# Nanobody substitutions against a DUF2384 domain-containing protein

Target, a DUF2384 domain-containing protein from Vibrionaceae: MYASAYQMLSGTKVKIGSVPEILSIIRTGLPVSILDNGTELLGVNKTEYAQLIGANLRSIQRKQQTSGKLSPTSSEHALMLAELVRLADEYFKDREATLRWLNRPSLAFGNCSPLSVCDTVTGINMAMEEINKMKYGLTA

Starting nanobody, numbered sequentially along the chain: QVQLVESGGGLVQPRGSLRLSCAASGFTIDDAMMSWYRQAPGKEREMVSTITALGKYINYSDSVKGRFTISRDNAKNTVYLHMNSLKPEDTAVYYCNAFRRGLDPWGQGTQVTVSS

Co-folded model of the target and the binder:
Amino acid sequence: MYASAYQMLSGTKVKIGSVPEILSIIRTGLPVSILDNGTELLGVNKTEYAQLIGANLRSIQRKQQTSGKLSPTSSEHALMLAELVRLADEYFKDREATLRWLNRPSLAFGNCSPLSVCDTVTGINMAMEEINKMKYGLTA
Amino acid sequence: QVQLVESGGGLVQPRGSLRLSCAASGFTIDDAMMSWYRQAPGKEREMVSTITALGKYINYSDSVKGRFTISRDNAKNTVYLHMNSLKPEDTAVYYCNAFRRGLDPWGQGTQVTVSS
Repeated sequence: MYASAYQMLSGTKVKIGSVPEILSIIRTGLPVSILDNGTELLGVNKTEYAQLIGANLRSIQRKQQTSGKLSPTSSEHALMLAELVRLADEYFKDREATLRWLNRPSLAFGNCSPLSVCDTVTGINMAMEEINKMKYGLTA
Repeated sequence: QVQLVESGGGLVQPRGSLRLSCAASGFTIDDAMMSWYRQAPGKEREMVSTITALGKYINYSDSVKGRFTISRDNAKNTVYLHMNSLKPEDTAVYYCNAFRRGLDPWGQGTQVTVSS
């Protein structure tokens, strides 16, 4: 489910093979150290990334000094954002195109960027759906 | 003032090498994806190479893969394109771009000419 997204976000090659493993990771919380990889994946600054995952940047920075964890909800949100990038990369086959798409206003999103609605789970799902429409060539 | 300035272009013989530099001012490249593009006369601008902020993702166009290497030096606020085994087809103006949310500056370009 999130195996490749977890590798992208954590920067590890650890394979997650089961639903219980994924749930355990989410419930435990991702290490706050994923912040750097998260910002790189989305083409945003640290403040914007924290806001997208429903976290406080100041709290994350404090936790970085103590190897702290994100909340379960912020951790799942971070994994969903990474999964969005993975799907977009599969379609565009070019990280540059993925980052530009995520961060540029489009008519499909009411002249907002896809990423601007991704502070909600609904918005992330809308962005994934838009990738799927583009992937499978939905005819008008 | 946000600015990118390319340098290192020039005239080179086939199979020669060049190193292009792109120096940023008015912002730091630390959190930006850096890219090189090129535009030959009568052609559209095309991507040559990209490198993400942490350097974890690097891409090359098929036409330059194996011959060109992108690198970044965040301490010098500079990105490089090392070009080897140059061909006449590589003749173009080379442009640097930095990209993140709210930031999309382009340089004015540096001419690379590979003689016949």

All structures and binding outcomes described here were computational predictions, and none was measured experimentally.

## p.Met33Asn + p.Arg101Gln

Relative to the starting nanobody, this pair was predicted to destabilize the complex severely. Met33 in CDR1 had rested against target Glu96 and Leu99. Arg101 in CDR3 had contacted target Val44 and Asn103 and shared a backbone hydrogen bond with target Gly43. The mutant could not be placed reliably, and neither substitution could be blamed alone.

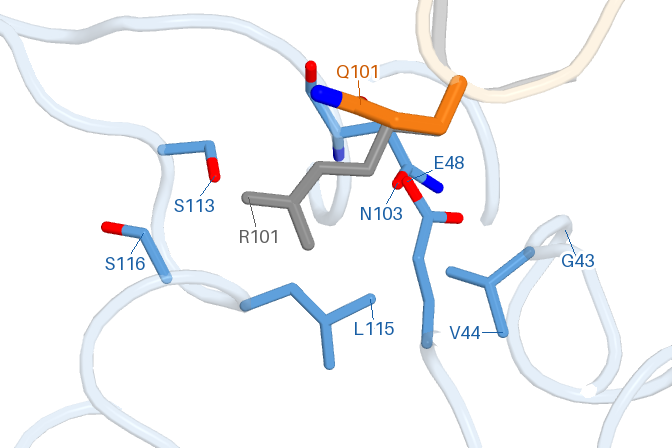
p.Arg101Gln overlaid on the earlier pose, with the old side chain in gray, the new one in orange and target residues, including Gly43, Val44 and Asn103, in blue. Only one of the repeated predictions is pictured each time, with dashes for its possible hydrogen bonds; the description keeps to bonds found in a majority of the models.

## p.Tyr57Thr + p.Arg101Asp

The computed binding call was a large loss. The substitutions removed the CDR2 ring that lay against target Arg95 and reversed the charge at position 101, near target Glu48. Either could have been costly, but the model gave no dependable pose to inspect.

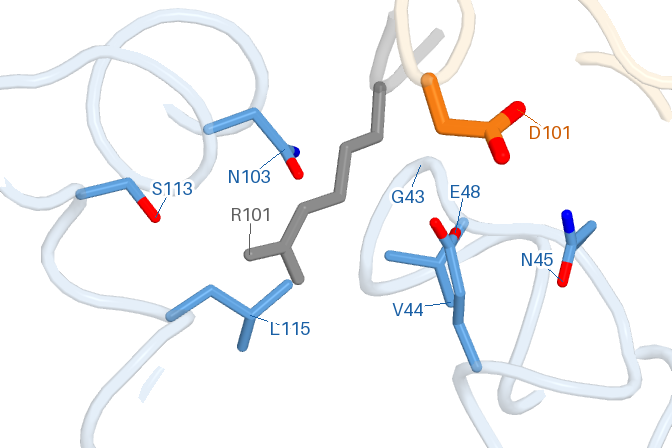
p.Arg101Asp overlaid on the earlier pose, near target Gly43, Val44, Glu48 and Asn103.

## p.Met33Leu + p.Gly55Ser

These substitutions rendered the nanobody a more potent binder in prediction, and the mutant became the parent sequence. Leu33 preserved the packing against target Glu96 and Leu99, and Ser55 retained the backbone hydrogen bond to target Glu40. The less flexible leucine may have filled the same site at a lower entropic cost, although its effect was not isolated.

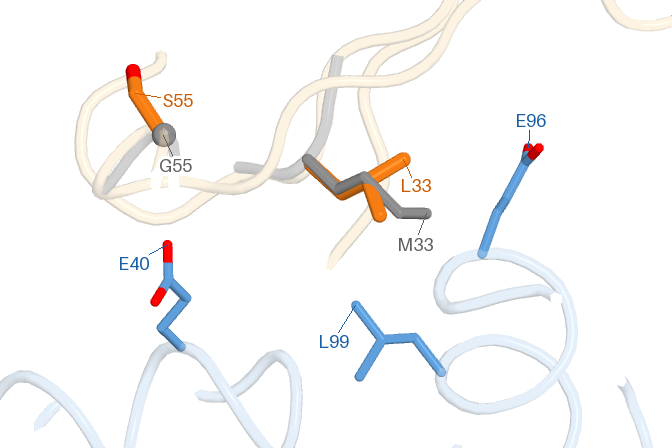
p.Met33Leu + p.Gly55Ser with target Glu40, Glu96 and Leu99.

## p.Ala53Ser

This CDR2 substitution stabilized the modelled complex and was carried forward. Serine added a hydroxyl group, but both residues only grazed target Glu40, so the contacts did not explain the improvement.

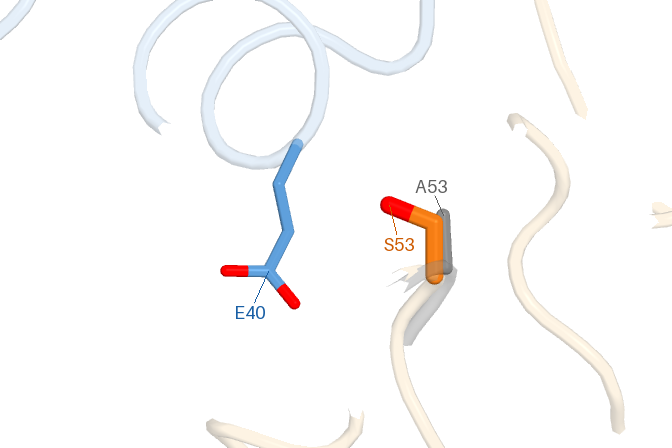
p.Ala53Ser beside target Glu40.

## p.Asn59Arg + p.Arg100Lys

The predicted call was a loss of binding, and the parent sequence was retained. Arg59 formed a salt bridge with target Asp94, which Asn59 had scarcely reached, while Lys100 lost the arginine's faint contact with target Gly43 and Asn45. Elsewhere, binder Thr50 separated from target Glu96, and binder Arg101 from target Gly43 and Val44. These losses apparently outweighed the new ion pair.

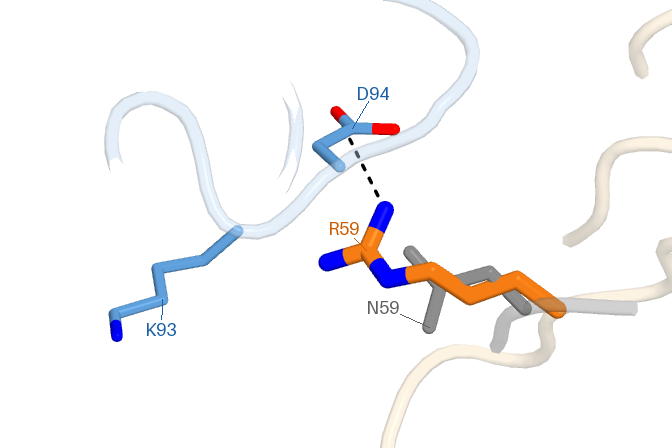
p.Asn59Arg with target Lys93 and Asp94.

## p.Leu33Arg + p.Thr52Asn

This mutant was expected to bind far less potently. Leu33 had nestled against target Arg95, Glu96 and Leu99, and Thr52 had hydrogen-bonded to target Glu40. A long, charged side chain may have fitted poorly in the leucine site, but with paired changes and an uncertain pose, the cause remained open.

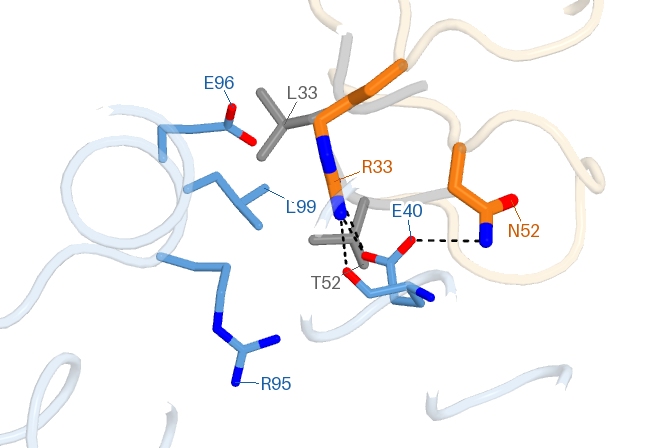
p.Leu33Arg + p.Thr52Asn with target Glu40, Arg95, Glu96 and Leu99.

## p.Leu54Gly

The substitution left predicted complex stability essentially unchanged and was not adopted. Glycine gave up the leucine's packing against target Asp36 and Glu40 but kept the backbone hydrogen bond to Glu40. The main chain therefore appeared to matter more than the side chain here.

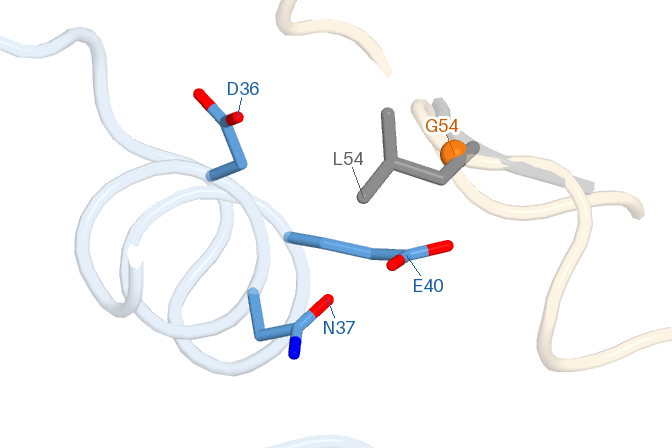
p.Leu54Gly with target Asp36, Asn37 and Glu40.

## p.Arg100Asn

The modelled binding call was a large loss. Binder Arg100 had only brushed target Gly43 and Asn45, and asparagine still brushed Gly43. So small a difference did not account for the result; the arginine may have contributed through its charge or by shaping CDR3.

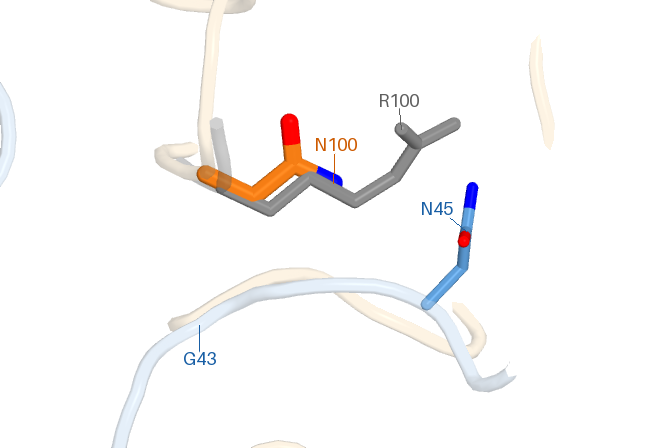
p.Arg100Asn with target Gly43 and Asn45.

## p.Arg100Pro

Proline made the nanobody much less potent in predicted binding. No reliable pose showed what replaced the arginine's light contact with target Gly43 and Asn45. Besides removing the charge, proline restricted the backbone, possibly disturbing the neighbouring binder Arg101.

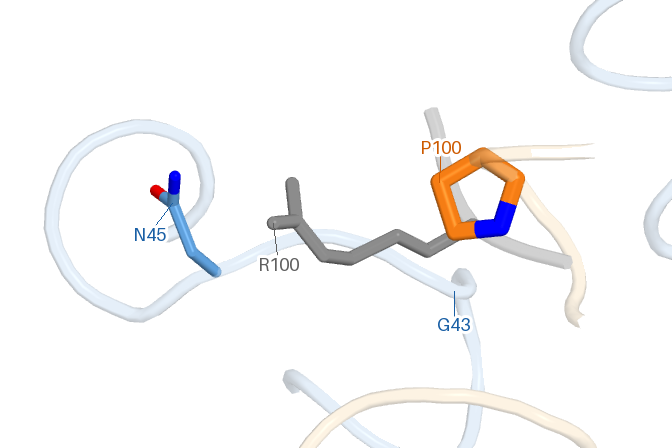
p.Arg100Pro overlaid on the earlier pose, near target Gly43 and Asn45.

## p.Leu103Ile

The computed complex was about as stable as before, and the parent sequence stood. Neither isomer made persistent contact with the target from this CDR3 position, consistent with a conservative change outside the interface.

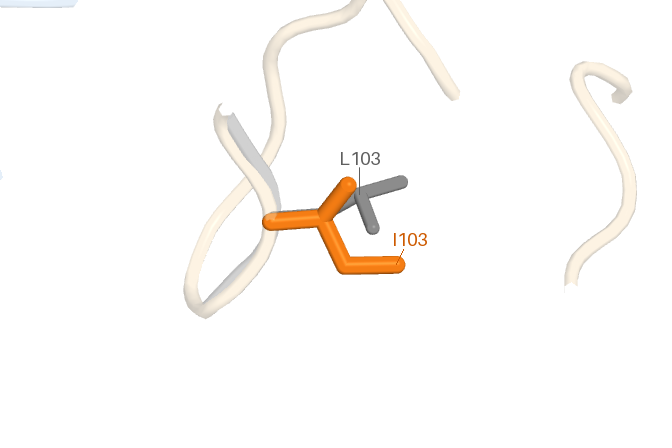
p.Leu103Ile, with no target residue near enough to be drawn.

## p.Asn97Arg + p.Asp104Lys

The prediction for this pair was a large loss of binding. Both original residues had engaged target Arg100, Asn97 through a hydrogen bond and Asp104 through a salt bridge. Replacing them with cations probably turned attraction into repulsion, although the mutant's position on the target could not be established.

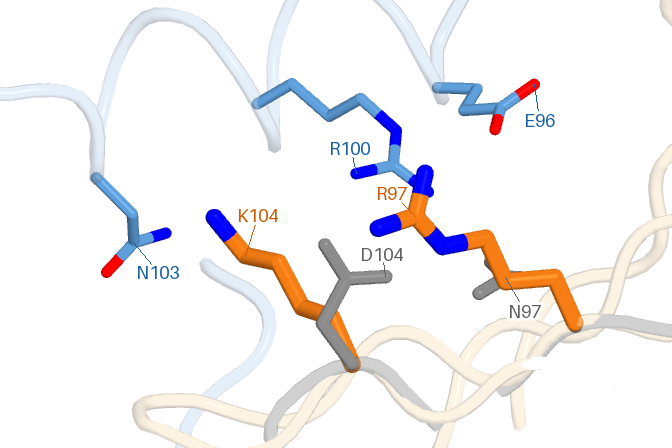
p.Asn97Arg + p.Asp104Lys overlaid on the earlier pose, near target Glu96, Arg100 and Asn103.

## p.Lys56Arg

Arginine raised predicted binding potency and entered the parent sequence. Lys56 had hydrogen-bonded to target Asn37 and leaned on target Glu40. Arg56 packed against both, formed a salt bridge and a backbone hydrogen bond with Glu40, and donated a hydrogen bond to the backbone of target Met8. Because the charge was conserved, the gain likely came from the reach and broader hydrogen-bonding capacity of the guanidinium group.

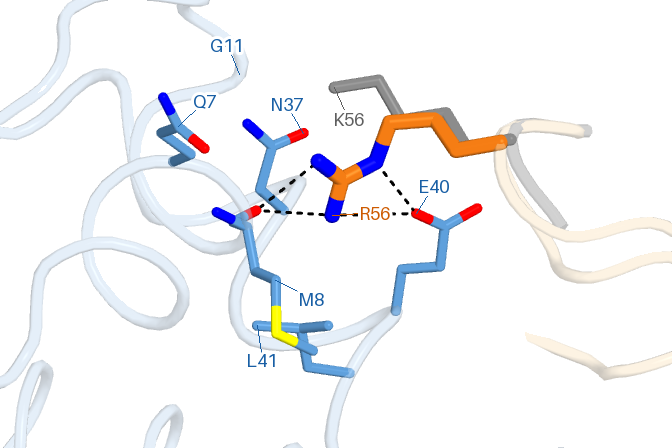
p.Lys56Arg with target residues including Met8, Asn37 and Glu40.

## p.Tyr57Gln

This substitution strongly destabilized the modelled complex. Tyr57 had lain against target Glu40, Leu41 and Arg95, whereas glutamine engaged only Arg95, albeit with a new hydrogen bond. Binder Ser53 gained a backbone hydrogen bond to target Glu40, but binder Leu54 lost contact with target Asn37, and binder Arg56 lost both its salt bridge and its bond to target Met8. The aromatic ring thus seemed to support neighbouring CDR2 contacts in a way the new hydrogen bonds could not.

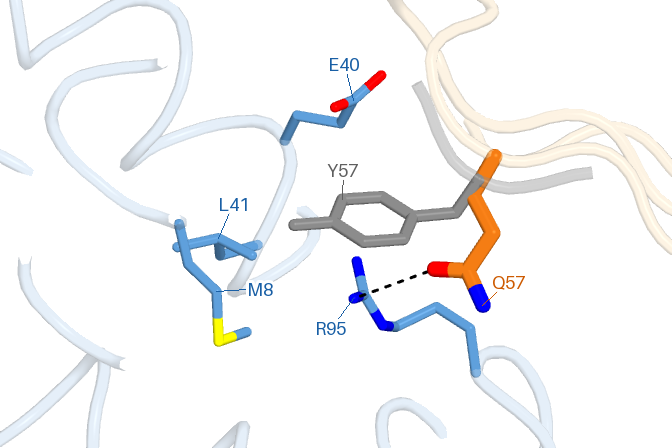
p.Tyr57Gln with target Met8, Glu40, Leu41 and Arg95.

## p.Arg101Ile

The computed call was a large loss of binding. Arg101 had extended along target Val44, Glu48 and Asn103 while its backbone paired with that of target Gly43. The mutant yielded no trustworthy pose, but short, branched, uncharged isoleucine was presumably ill suited to this largely polar patch.

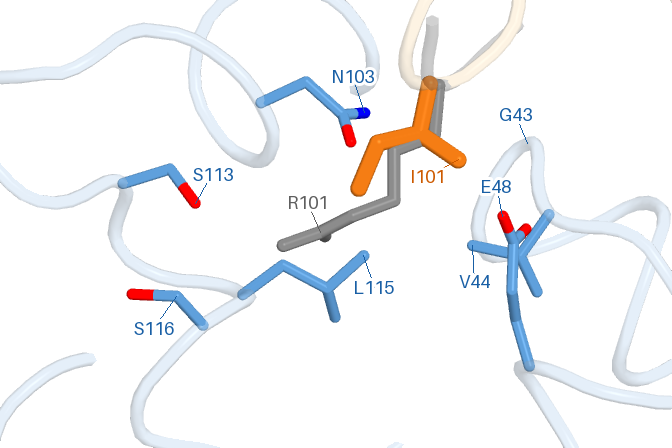
p.Arg101Ile with target residues including Gly43, Val44, Glu48 and Asn103.

## p.Arg56Thr + p.Phe99Glu

Together these rendered the nanobody far less potent in predicted binding, and its placement became uncertain. Threonine could not reproduce the Arg56 salt bridge with target Glu40. Glutamate introduced a charge where Phe99 had covered target Leu99, Arg100 and Asn103. Either change, or both, could have been responsible.

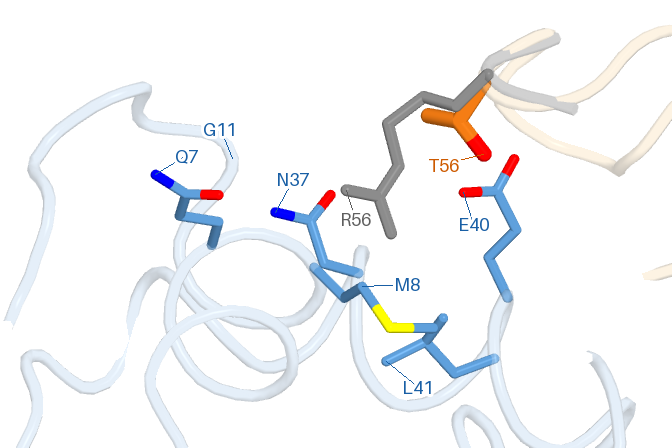
p.Arg56Thr overlaid on the earlier pose, near target Met8, Asn37 and Glu40.

## p.Phe99Tyr

Tyrosine left the stability of the predicted complex about the same and was not retained. It kept the packing against target Leu99 and Arg100 but not Asn103. This suggested that the ring did the useful work and that the hydroxyl group added little.

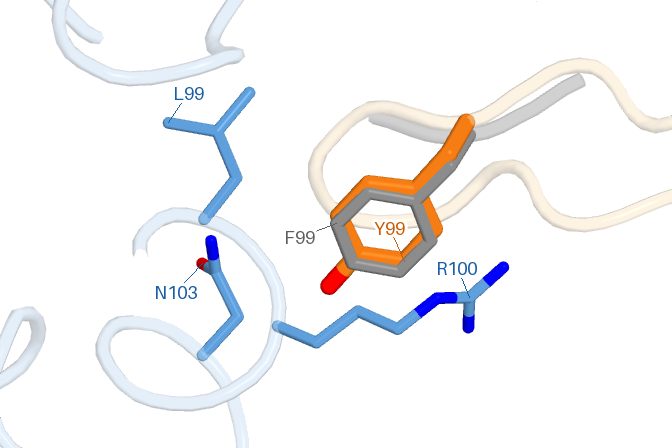
p.Phe99Tyr with target Leu99, Arg100 and Asn103.

## p.Arg100Tyr

The predicted binding call was a large loss, and no dependable pose emerged. Bulky tyrosine, like asparagine and proline, failed to replace binder Arg100. The arginine's marginal contacts with target Gly43 and Asn45 again offered no explanation, leaving an electrostatic or conformational role plausible.

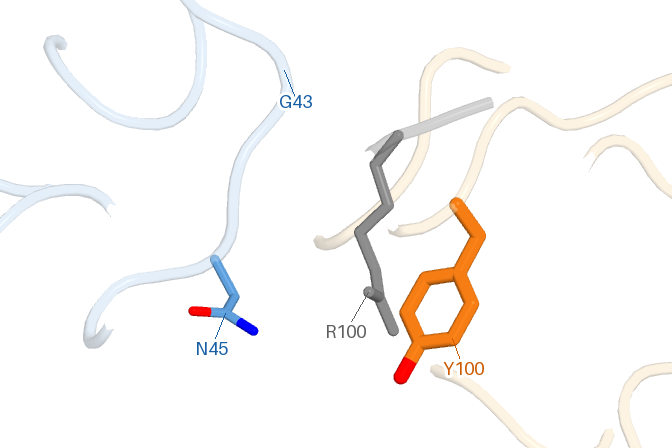
p.Arg100Tyr overlaid on the earlier pose, near target Gly43 and Asn45.

## p.Thr52Ser + p.Ser55Gly

This mutant was predicted to bind more potently and became the parent sequence. Ser52 kept the hydrogen bond and packing with target Glu40 while shedding the threonine's contact with target Arg95. Position 55 reverted to glycine with its backbone bond to Glu40 intact. Smaller residues may have let CDR2 settle more easily around the carboxylate, but neither substitution was tested alone.

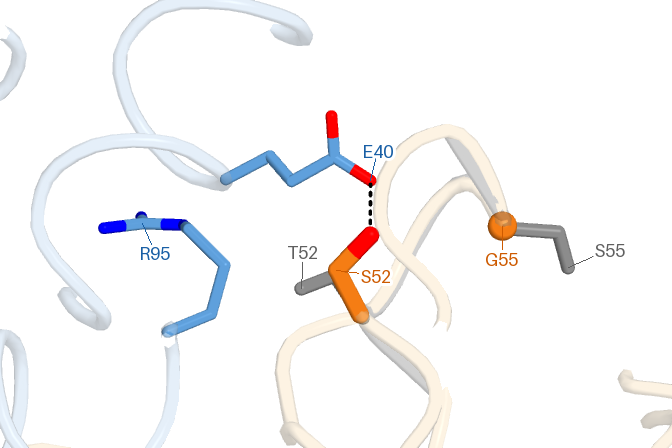
p.Thr52Ser + p.Ser55Gly with target Glu40 and Arg95.

## p.Met33Leu + p.Thr52Ser + p.Ala53Ser + p.Lys56Arg

The best design overall carried these accumulated substitutions. It was predicted to bind far better than the starting nanobody, and its interface was modelled with confidence.

Final sequence: QVQLVESGGGLVQPRGSLRLSCAASGFTIDDALMSWYRQAPGKEREMVSTISSLGRYINYSDSVKGRFTISRDNAKNTVYLHMNSLKPEDTAVYYCNAFRRGLDPWGQGTQVTVSS

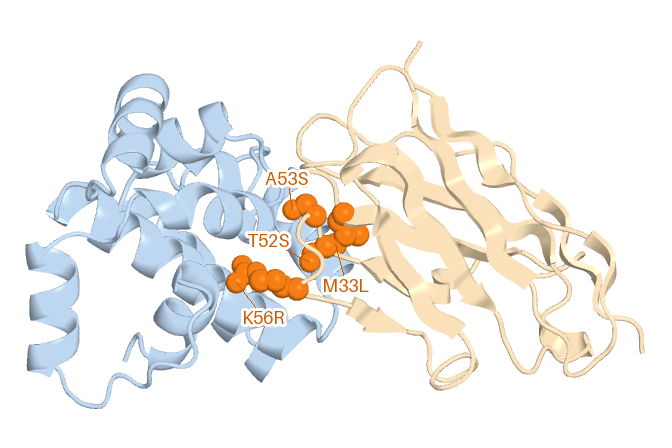
The final complex, with the target in pale blue, the binder in pale orange and the side chains that differ from the start as orange spheres.

The predictions favored a CDR2 that surrounded target Glu40, with a small hydroxyl residue at position 52, backbone hydrogen bonds from positions 54 to 56, and arginine at 56. They also preferred serine over alanine at 53, and an aromatic tyrosine at 57 reaching target Leu41 and Arg95.

On the target helix bearing Glu96, Leu99 and Arg100, the favored binder presented leucine at 33 and an aromatic ring at 99. Binder Tyr37 and Thr50, which were never varied, met target Glu96, while binder Asn97 and Asp104 supplied polar and acidic partners for target Arg100. Arginine was preferred at binder positions 100 and 101, although the former made little direct contact.

The changes tried at binder positions 54 and 103 were tolerated. The predictions argued against replacing Tyr57 or either of those CDR3 arginines. On the weaker evidence of paired substitutions, they also disfavored polar or charged residues at 33, an acid at 99, and positive charges facing target Arg100.